# Designing a nanobody against phosphohistidine phosphatase SixA

The target is the phosphohistidine phosphatase SixA from Actinomycetota.

Target sequence: MQLYLVRHAEATPGDPDELRPLSDEGREQARELGERLRADGVAPDVVLTSPLLRARETGEALARATGARYEADARLAPGATVETVKEAVSGRGERVVVVGHQPDCGRIAATLGGGEEPRFPAAGMVVLQL

Starting nanobody: DVQLVESGGGLVQPGGSLRLSCAASGFISNIFLMGWFRQAPGKEREFIGAILIDLDYPFYAVSVKGRFTISRDNSKNTLYLQMNSLRPEDTAVYYCAASRSGRGFGREYEYWGQGTLVTVSS

Co-folded model of the target and the binder:
Amino acid sequence: MQLYLVRHAEATPGDPDELRPLSDEGREQARELGERLRADGVAPDVVLTSPLLRARETGEALARATGARYEADARLAPGATVETVKEAVSGRGERVVVVGHQPDCGRIAATLGGGEEPRFPAAGMVVLQL
Amino acid sequence: DVQLVESGGGLVQPGGSLRLSCAASGFISNIFLMGWFRQAPGKEREFIGAILIDLDYPFYAVSVKGRFTISRDNSKNTLYLQMNSLRPEDTAVYYCAASRSGRGFGREYEYWGQGTLVTVSS
Repeated sequence: MQLYLVRHAEATPGDPDELRPLSDEGREQARELGERLRADGVAPDVVLTSPLLRARETGEALARATGARYEADARLAPGATVETVKEAVSGRGERVVVVGHQPDCGRIAATLGGGEEPRFPAAGMVVLQL
Repeated sequence: DVQLVESGGGLVQPGGSLRLSCAASGFISNIFLMGWFRQAPGKEREFIGAILIDLDYPFYAVSVKGRFTISRDNSKNTLYLQMNSLRPEDTAVYYCAASRSGRGFGREYEYWGQGTLVTVSS
């Protein structure tokens, strides 16, 4: 299966951390990423997100652009690993988008790719094989 | 169309524990987030913690993390706040709140209880 690993878009500072929303720039980043996925003909079977609001809002934008459904999964919260991602995506299709956090995304990508940790800017994405 | 009723407040000694309950009734099927707030005399209302209903995922303000726990009964419309290692600074009226939308991201709650008083005597 293909894993589309995404770091959430830019978020507004705030408290509590879990409920920090996307900034205006973050909303545009998420919209642009979603349009890029659609233009490339990517049709995810599902978009899974961290429970944190900035990840959920990012995933909603990607799901809207691609026609996929989205849902949150607690295993994708900060501290996610290759193992928790594999559990979350198990049985969910051939193309799964996962919206998570740094530094988790970089570490997961390095482990699965067997190389140097890629850069993960806000709304950054890496495609991986599971 | 949602009613929230807090209970379990009272007087407790420093270092003690107390469990608050919030019974929810009415049209509650679409509640996204339930939370606890407190307000001490002369202070602004303070966020304590909340739970994402769909995921049963609790989170807490830094001031109470490790001391307070939020939970729900799986089959009941009741939210709990377990408060341990209580301090005089925890003295306040405690409010339960609920939101259908998640808009305002934990800052905009449409439904509020009347509050229950917790006093931690020094």

Every structure and binding outcome here is a computed prediction, and none comes from an experiment.

## Design 1: F32I and L52H

What happens with isoleucine at CDR1 position 32 and histidine at CDR2 position 52?

Result: Predicted affinity falls relative to the starting design. Binder F32 rests against target R56, and binder L52 against target P51. I32 makes no lasting contact, H52 only grazes R56, and binder D54 loses its salt bridge to R56. Lost packing may be responsible, but the changes cannot be judged separately. Neither is kept.

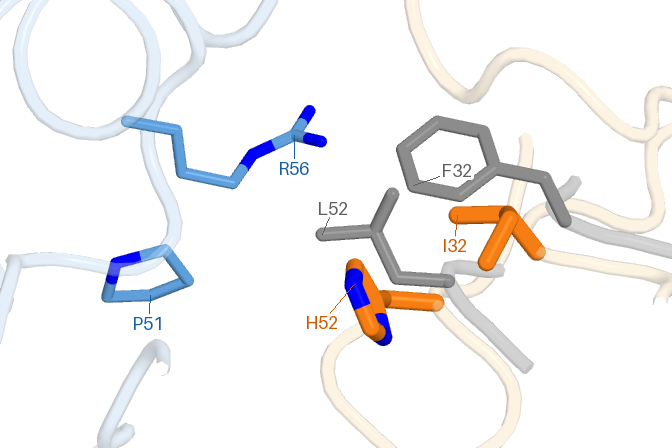
L52H and F32I near target P51 and R56, with old side chains gray, new ones orange and target residues blue. The close-ups each come from a single predicted structure, whose polar contacts are dashed; the description keeps to bonds found in a majority of the models.

## Design 2: L55D and F59L

How does CDR2 respond to aspartate at 55 and leucine at 59?

Result: The design is predicted to bind far worse, and both changes are dropped. Binder L55 covers target P51 and A72, while binder F59 lies against target P16, E18 and L19. The variant cannot be placed reliably. Adding charge and removing a ring plausibly disrupt this largely nonpolar packing.

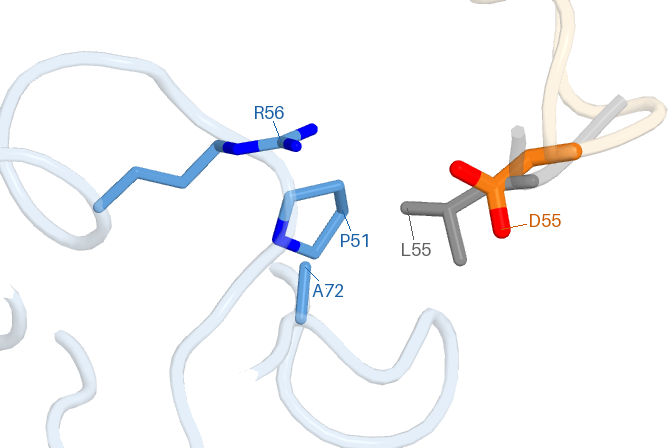
L55D, overlaid on the earlier pose, near target P51, R56 and A72.

## Design 3: D54E

Does lengthening this CDR2 acid by one carbon matter?

Result: Predicted affinity is about the same. Binder D54 pairs with target R56, whereas E54 finds no stable partner, suggesting that this salt bridge contributes little here. D54 stays.

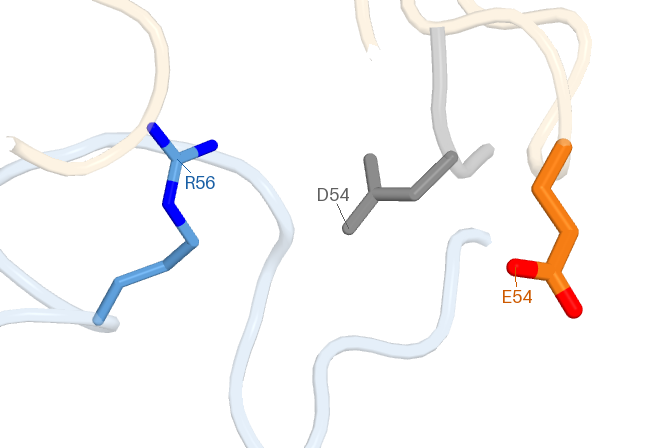
D54E beside target R56.

## Design 4: G102L

What does a leucine in place of this CDR3 glycine do?

Result: Predicted affinity rises, making this the best design so far. Binder G102 has no persistent contact, but L102 reaches target L19 and L53, and binder F105 gains contact with target D15. The added side chain probably helps by shielding hydrophobic surface from water. G102L is carried forward.

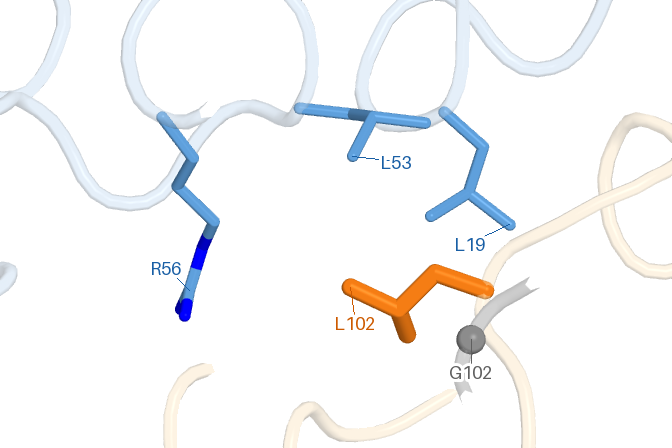
G102L with target L19, L53 and R56.

## Design 5: L33I

What if this CDR1 leucine becomes its isomer, isoleucine?

Result: The nanobody is predicted to bind worse than the best design so far. Binder position 33 loses its light touch on target L19. Binder L52, L102 and F105 also part from target P51, L19 and G14, respectively, although binder V62 gains contact with target D15. Branching nearer the backbone may shift the neighboring loops. L33 stays.

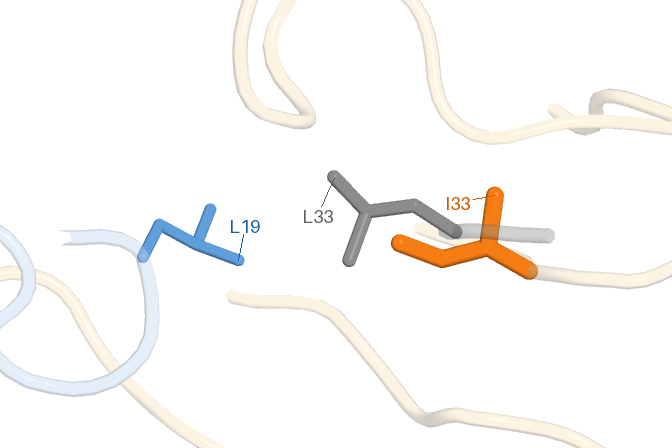
L33I near target L19.

## Design 6: D56G

What follows from removing this CDR2 side chain?

Result: Predicted affinity falls, so D56 remains. Neither residue holds a contact with the target, leaving the outcome unexplained by contacts. Glycine may make the loop too flexible.

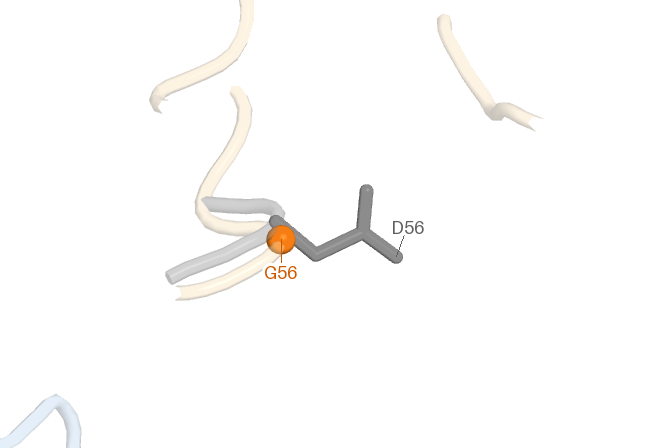
D56G, with no target residue close enough to draw.

## Design 7: L102Y

How does an aromatic ring compare with leucine at CDR3 position 102?

Result: The tyrosine version is predicted to bind worse. Binder Y102 keeps target L53 but trades target L19 for R56, and binder F105 loses target D15. A larger, more polar side chain seems to fit less well, and L102 is retained.

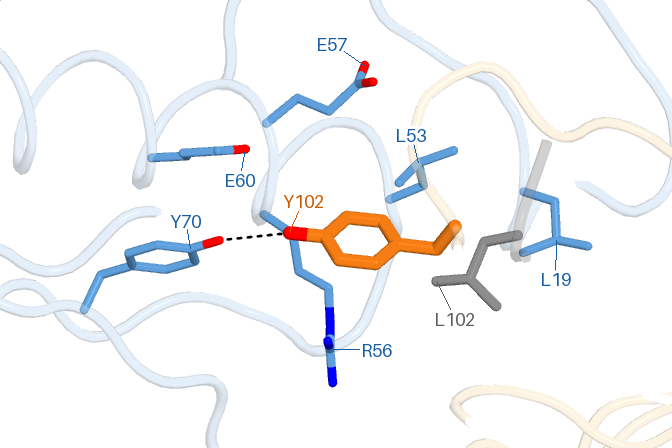
L102Y among target L19, L53, R56, E57, E60 and Y70.

## Design 8: Y57I

Can isoleucine stand in for this CDR2 tyrosine?

Result: Predicted affinity falls sharply. Binder Y57 nestles against target P51, L52 and A77, while the variant has no dependable binding position. Since isoleucine is also hydrophobic, the ring's reach and flat shape probably matter. Y57 stays.

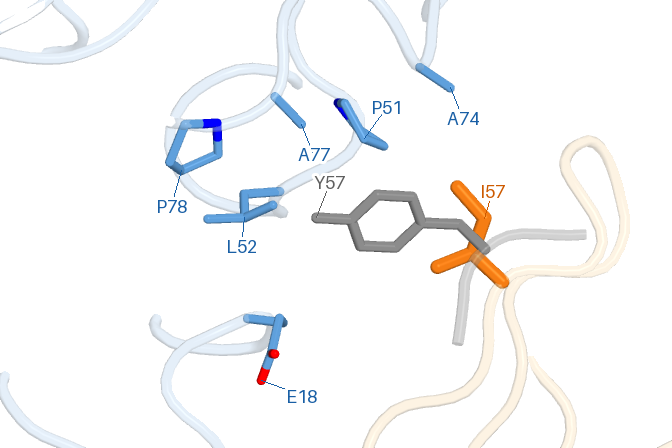
Y57I near target residues including P51, L52 and A77.

## Design 9: F32E, S99D, S101R and G106P

What comes of new charges in CDR1 and CDR3, together with a CDR3 proline?

Result: The combination is predicted to bind better and becomes the best design so far. Binder G106 only brushes target L19, whereas P106 sits against target P16 and L19. Binder L33 now packs against L19, while binder L102 leaves it. Positions 32, 99 and 101 have no sustained target contact immediately before or after these changes. Proline may add nonpolar packing and stiffen the loop, but its effect is not isolated. All four changes are kept.

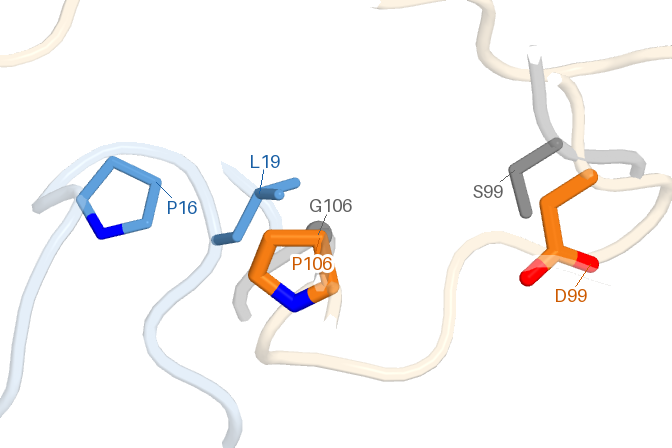
G106P and S99D with target P16 and L19.

## Design 10: I31L, D56G, F105N and Y109W

What is the net effect of these changes across all three CDRs?

Result: Predicted affinity holds roughly level, and none is adopted. Binder F105 lies along target G14, D15, R20 and P21, contacts that N105 gives up. Binder positions 31 and 56 remain unengaged, and 109 still skims target L19. Binder Y57 loses target L52, and binder P106 loses its packing with L19. Either these contacts matter little or the changes offset one another.

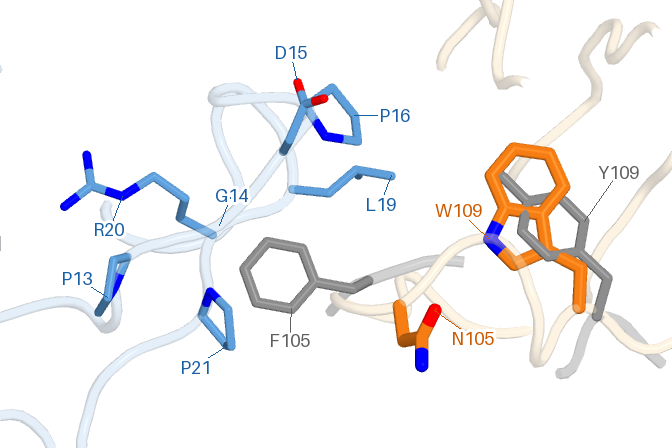
F105N and Y109W near target residues including G14, D15, L19, R20 and P21.

## Design 11: L52D, L55W, G104V and P106Y

How does the binder fare with an acid at 52 and bulkier residues in CDR2 and CDR3?

Result: It is predicted to bind far worse, and the set is discarded. Beforehand, binder L52 and L55 share target P51, with L55 extending to target A72 and D73. Binder G104 lightly touches target L19, P21 and L53, and binder P106 meets target P16 and L19. Crowding or lost hydrophobic contact could be to blame, but the modelled complex is too uncertain to tell.

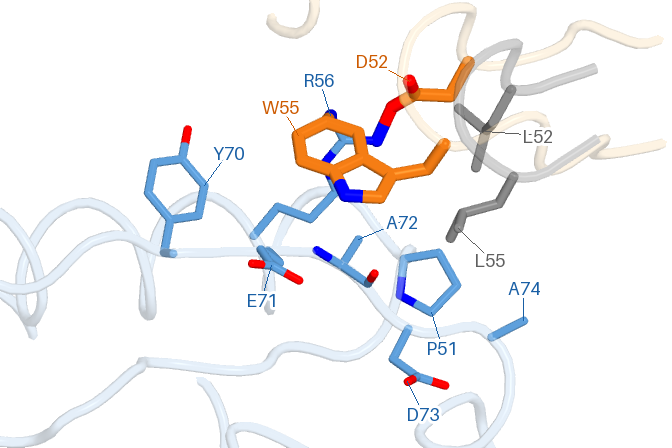
L55W and L52D near target residues including P51, R56, A72 and D73.

## Design 12: R101S and F105N

What if CDR3 position 101 returns to serine while 105 becomes asparagine?

Result: Predicted affinity rises, and both changes enter the best design so far. Binder position 101 stays unengaged, N105 again gives up the phenylalanine's packing, and binder L33 eases away from target L19. However, the unchanged binder R103 now forms salt bridges with target E57 and E60. The loop may be settling differently, bringing positive charge to this acidic stretch of helix. F105N brings no net gain in design 10's combination, so the credit belongs to the pair.

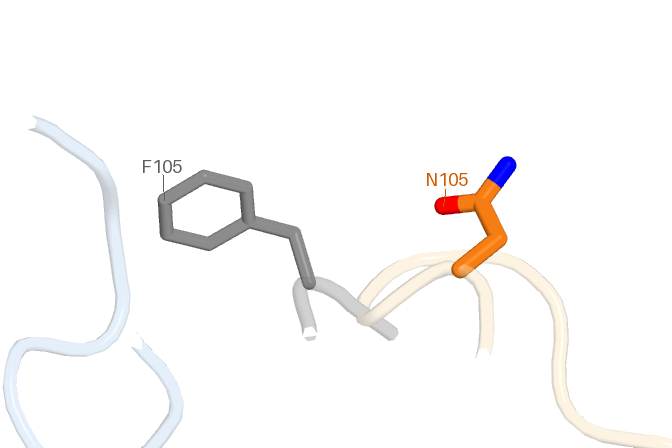
F105N, with the old binder overlaid on the new pose and no target residue close enough to draw.

## Design 13: L55F, F59K, L102F and R103M

What happens when rings and positive charges are redistributed across CDR2 and CDR3?

Result: Predicted affinity falls steeply, and nothing is kept. No trustworthy binding arrangement emerges. Lysine replaces the binder ring lying on target P16, E18 and L19, and methionine cannot reproduce binder R103's salt bridges. Phenylalanines also enlarge the binder leucines beside target P51 and R56. Any of these could contribute.

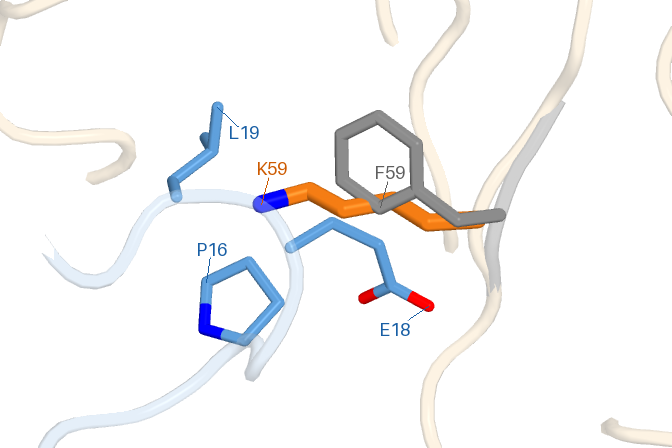
F59K, overlaid on the earlier pose, with target P16, E18 and L19.

## Design 14: L33I, L52D, D56G and S101G

How do a CDR1 isoleucine, an acid at 52 and two loop glycines work together?

Result: This design is predicted to bind far worse and is set aside. Binder position 52 exchanges packing on target P51 for a salt bridge with target R56, while binder D54 loses its own. Binder L55 and F59 lose target D73 and P16, respectively. Binder K65 pairs with target E18 and binder L102 regains target L19, apparently without compensating. L33I and D56G each lower predicted affinity alone, so L52D need not be the main cause.

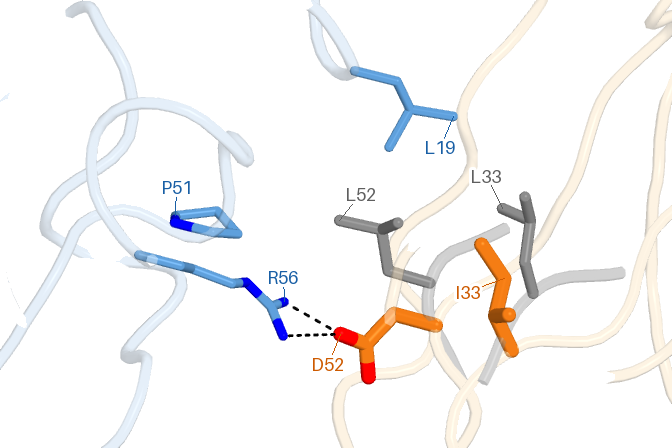
L52D and L33I with target L19, P51 and R56.

## Design 15: L33T and P106L

What do threonine in CDR1 and leucine in CDR3 bring?

Result: Predicted affinity falls a long way, and neither change is retained. Binder P106 by now only grazes target D15, P16 and L19. L106 packs against L19, while binder T33 loses touch with it. Binder E32 and V62 gain target R56 and D15, respectively, but binder L52, D54 and L55 lose target P51, R56 and D73. This suggests that the binder shifts at CDR2's expense.

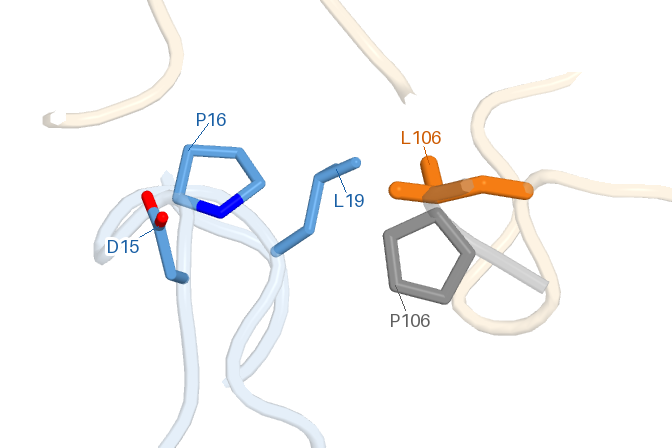
P106L near target D15, P16 and L19.

## Design 16: L102G

What happens if CDR3 position 102 now reverts to glycine?

Result: The reversion is predicted to bind far worse, so L102 stays. Its packing against target R56 gives way to a backbone hydrogen bond, while binder D54 loses R56 and binder L55 loses target D73. Although its partners have changed since design 4, leucine appears to supply useful packing and may help hold CDR2 in place.

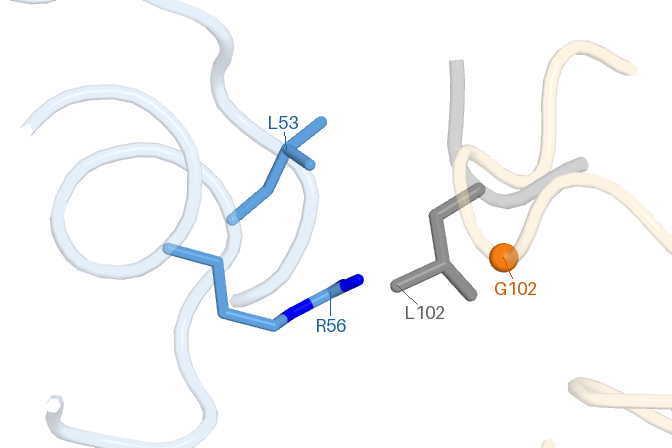
L102G beside target L53 and R56.

## The best design overall

Design 12 is the best overall and is predicted to bind far better than the start, with a confidently modelled interface. It carries F32E, S99D, G102L, F105N and G106P.

Final sequence: DVQLVESGGGLVQPGGSLRLSCAASGFISNIELMGWFRQAPGKEREFIGAILIDLDYPFYAVSVKGRFTISRDNSKNTLYLQMNSLRPEDTAVYYCAADRSLRGNPREYEYWGQGTLVTVSS

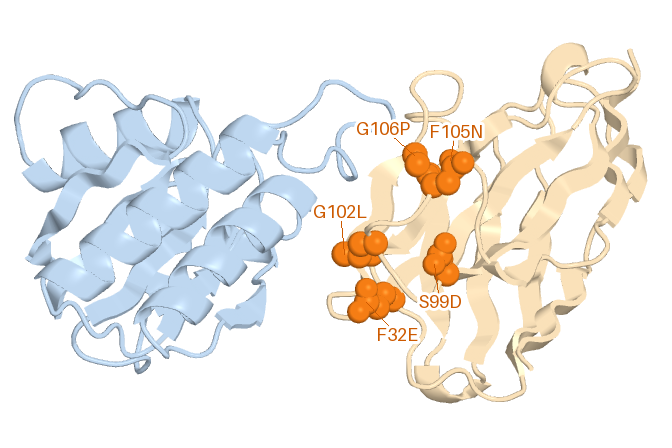
The final complex, with the target pale blue, the binder pale orange and side chains that differ from the start as orange spheres.

## What this target wants from a binder

The predictions favor a largely hydrophobic CDR2 face. Binder L52, L55 and Y57 gather around target P51, while binder F59 covers target P16, E18 and L19, joined at P16 by framework F47. The case for tyrosine at 57 is the clearest, since 52, 55 and 59 change only in combinations.

In CDR3, they favor leucine at 102 over glycine or tyrosine. The best design also has a positive R103 facing target E57 and E60, with asparagine at 105 and proline at 106, though their individual contributions remain uncertain.

The predictions argue against isoleucine at 33 or 57, glycine at 56, and combinations that put charge at 52, 55 or 59. A new salt bridge or hydrogen bond is no assurance of higher predicted affinity, especially when CDR2 packing is lost along the way.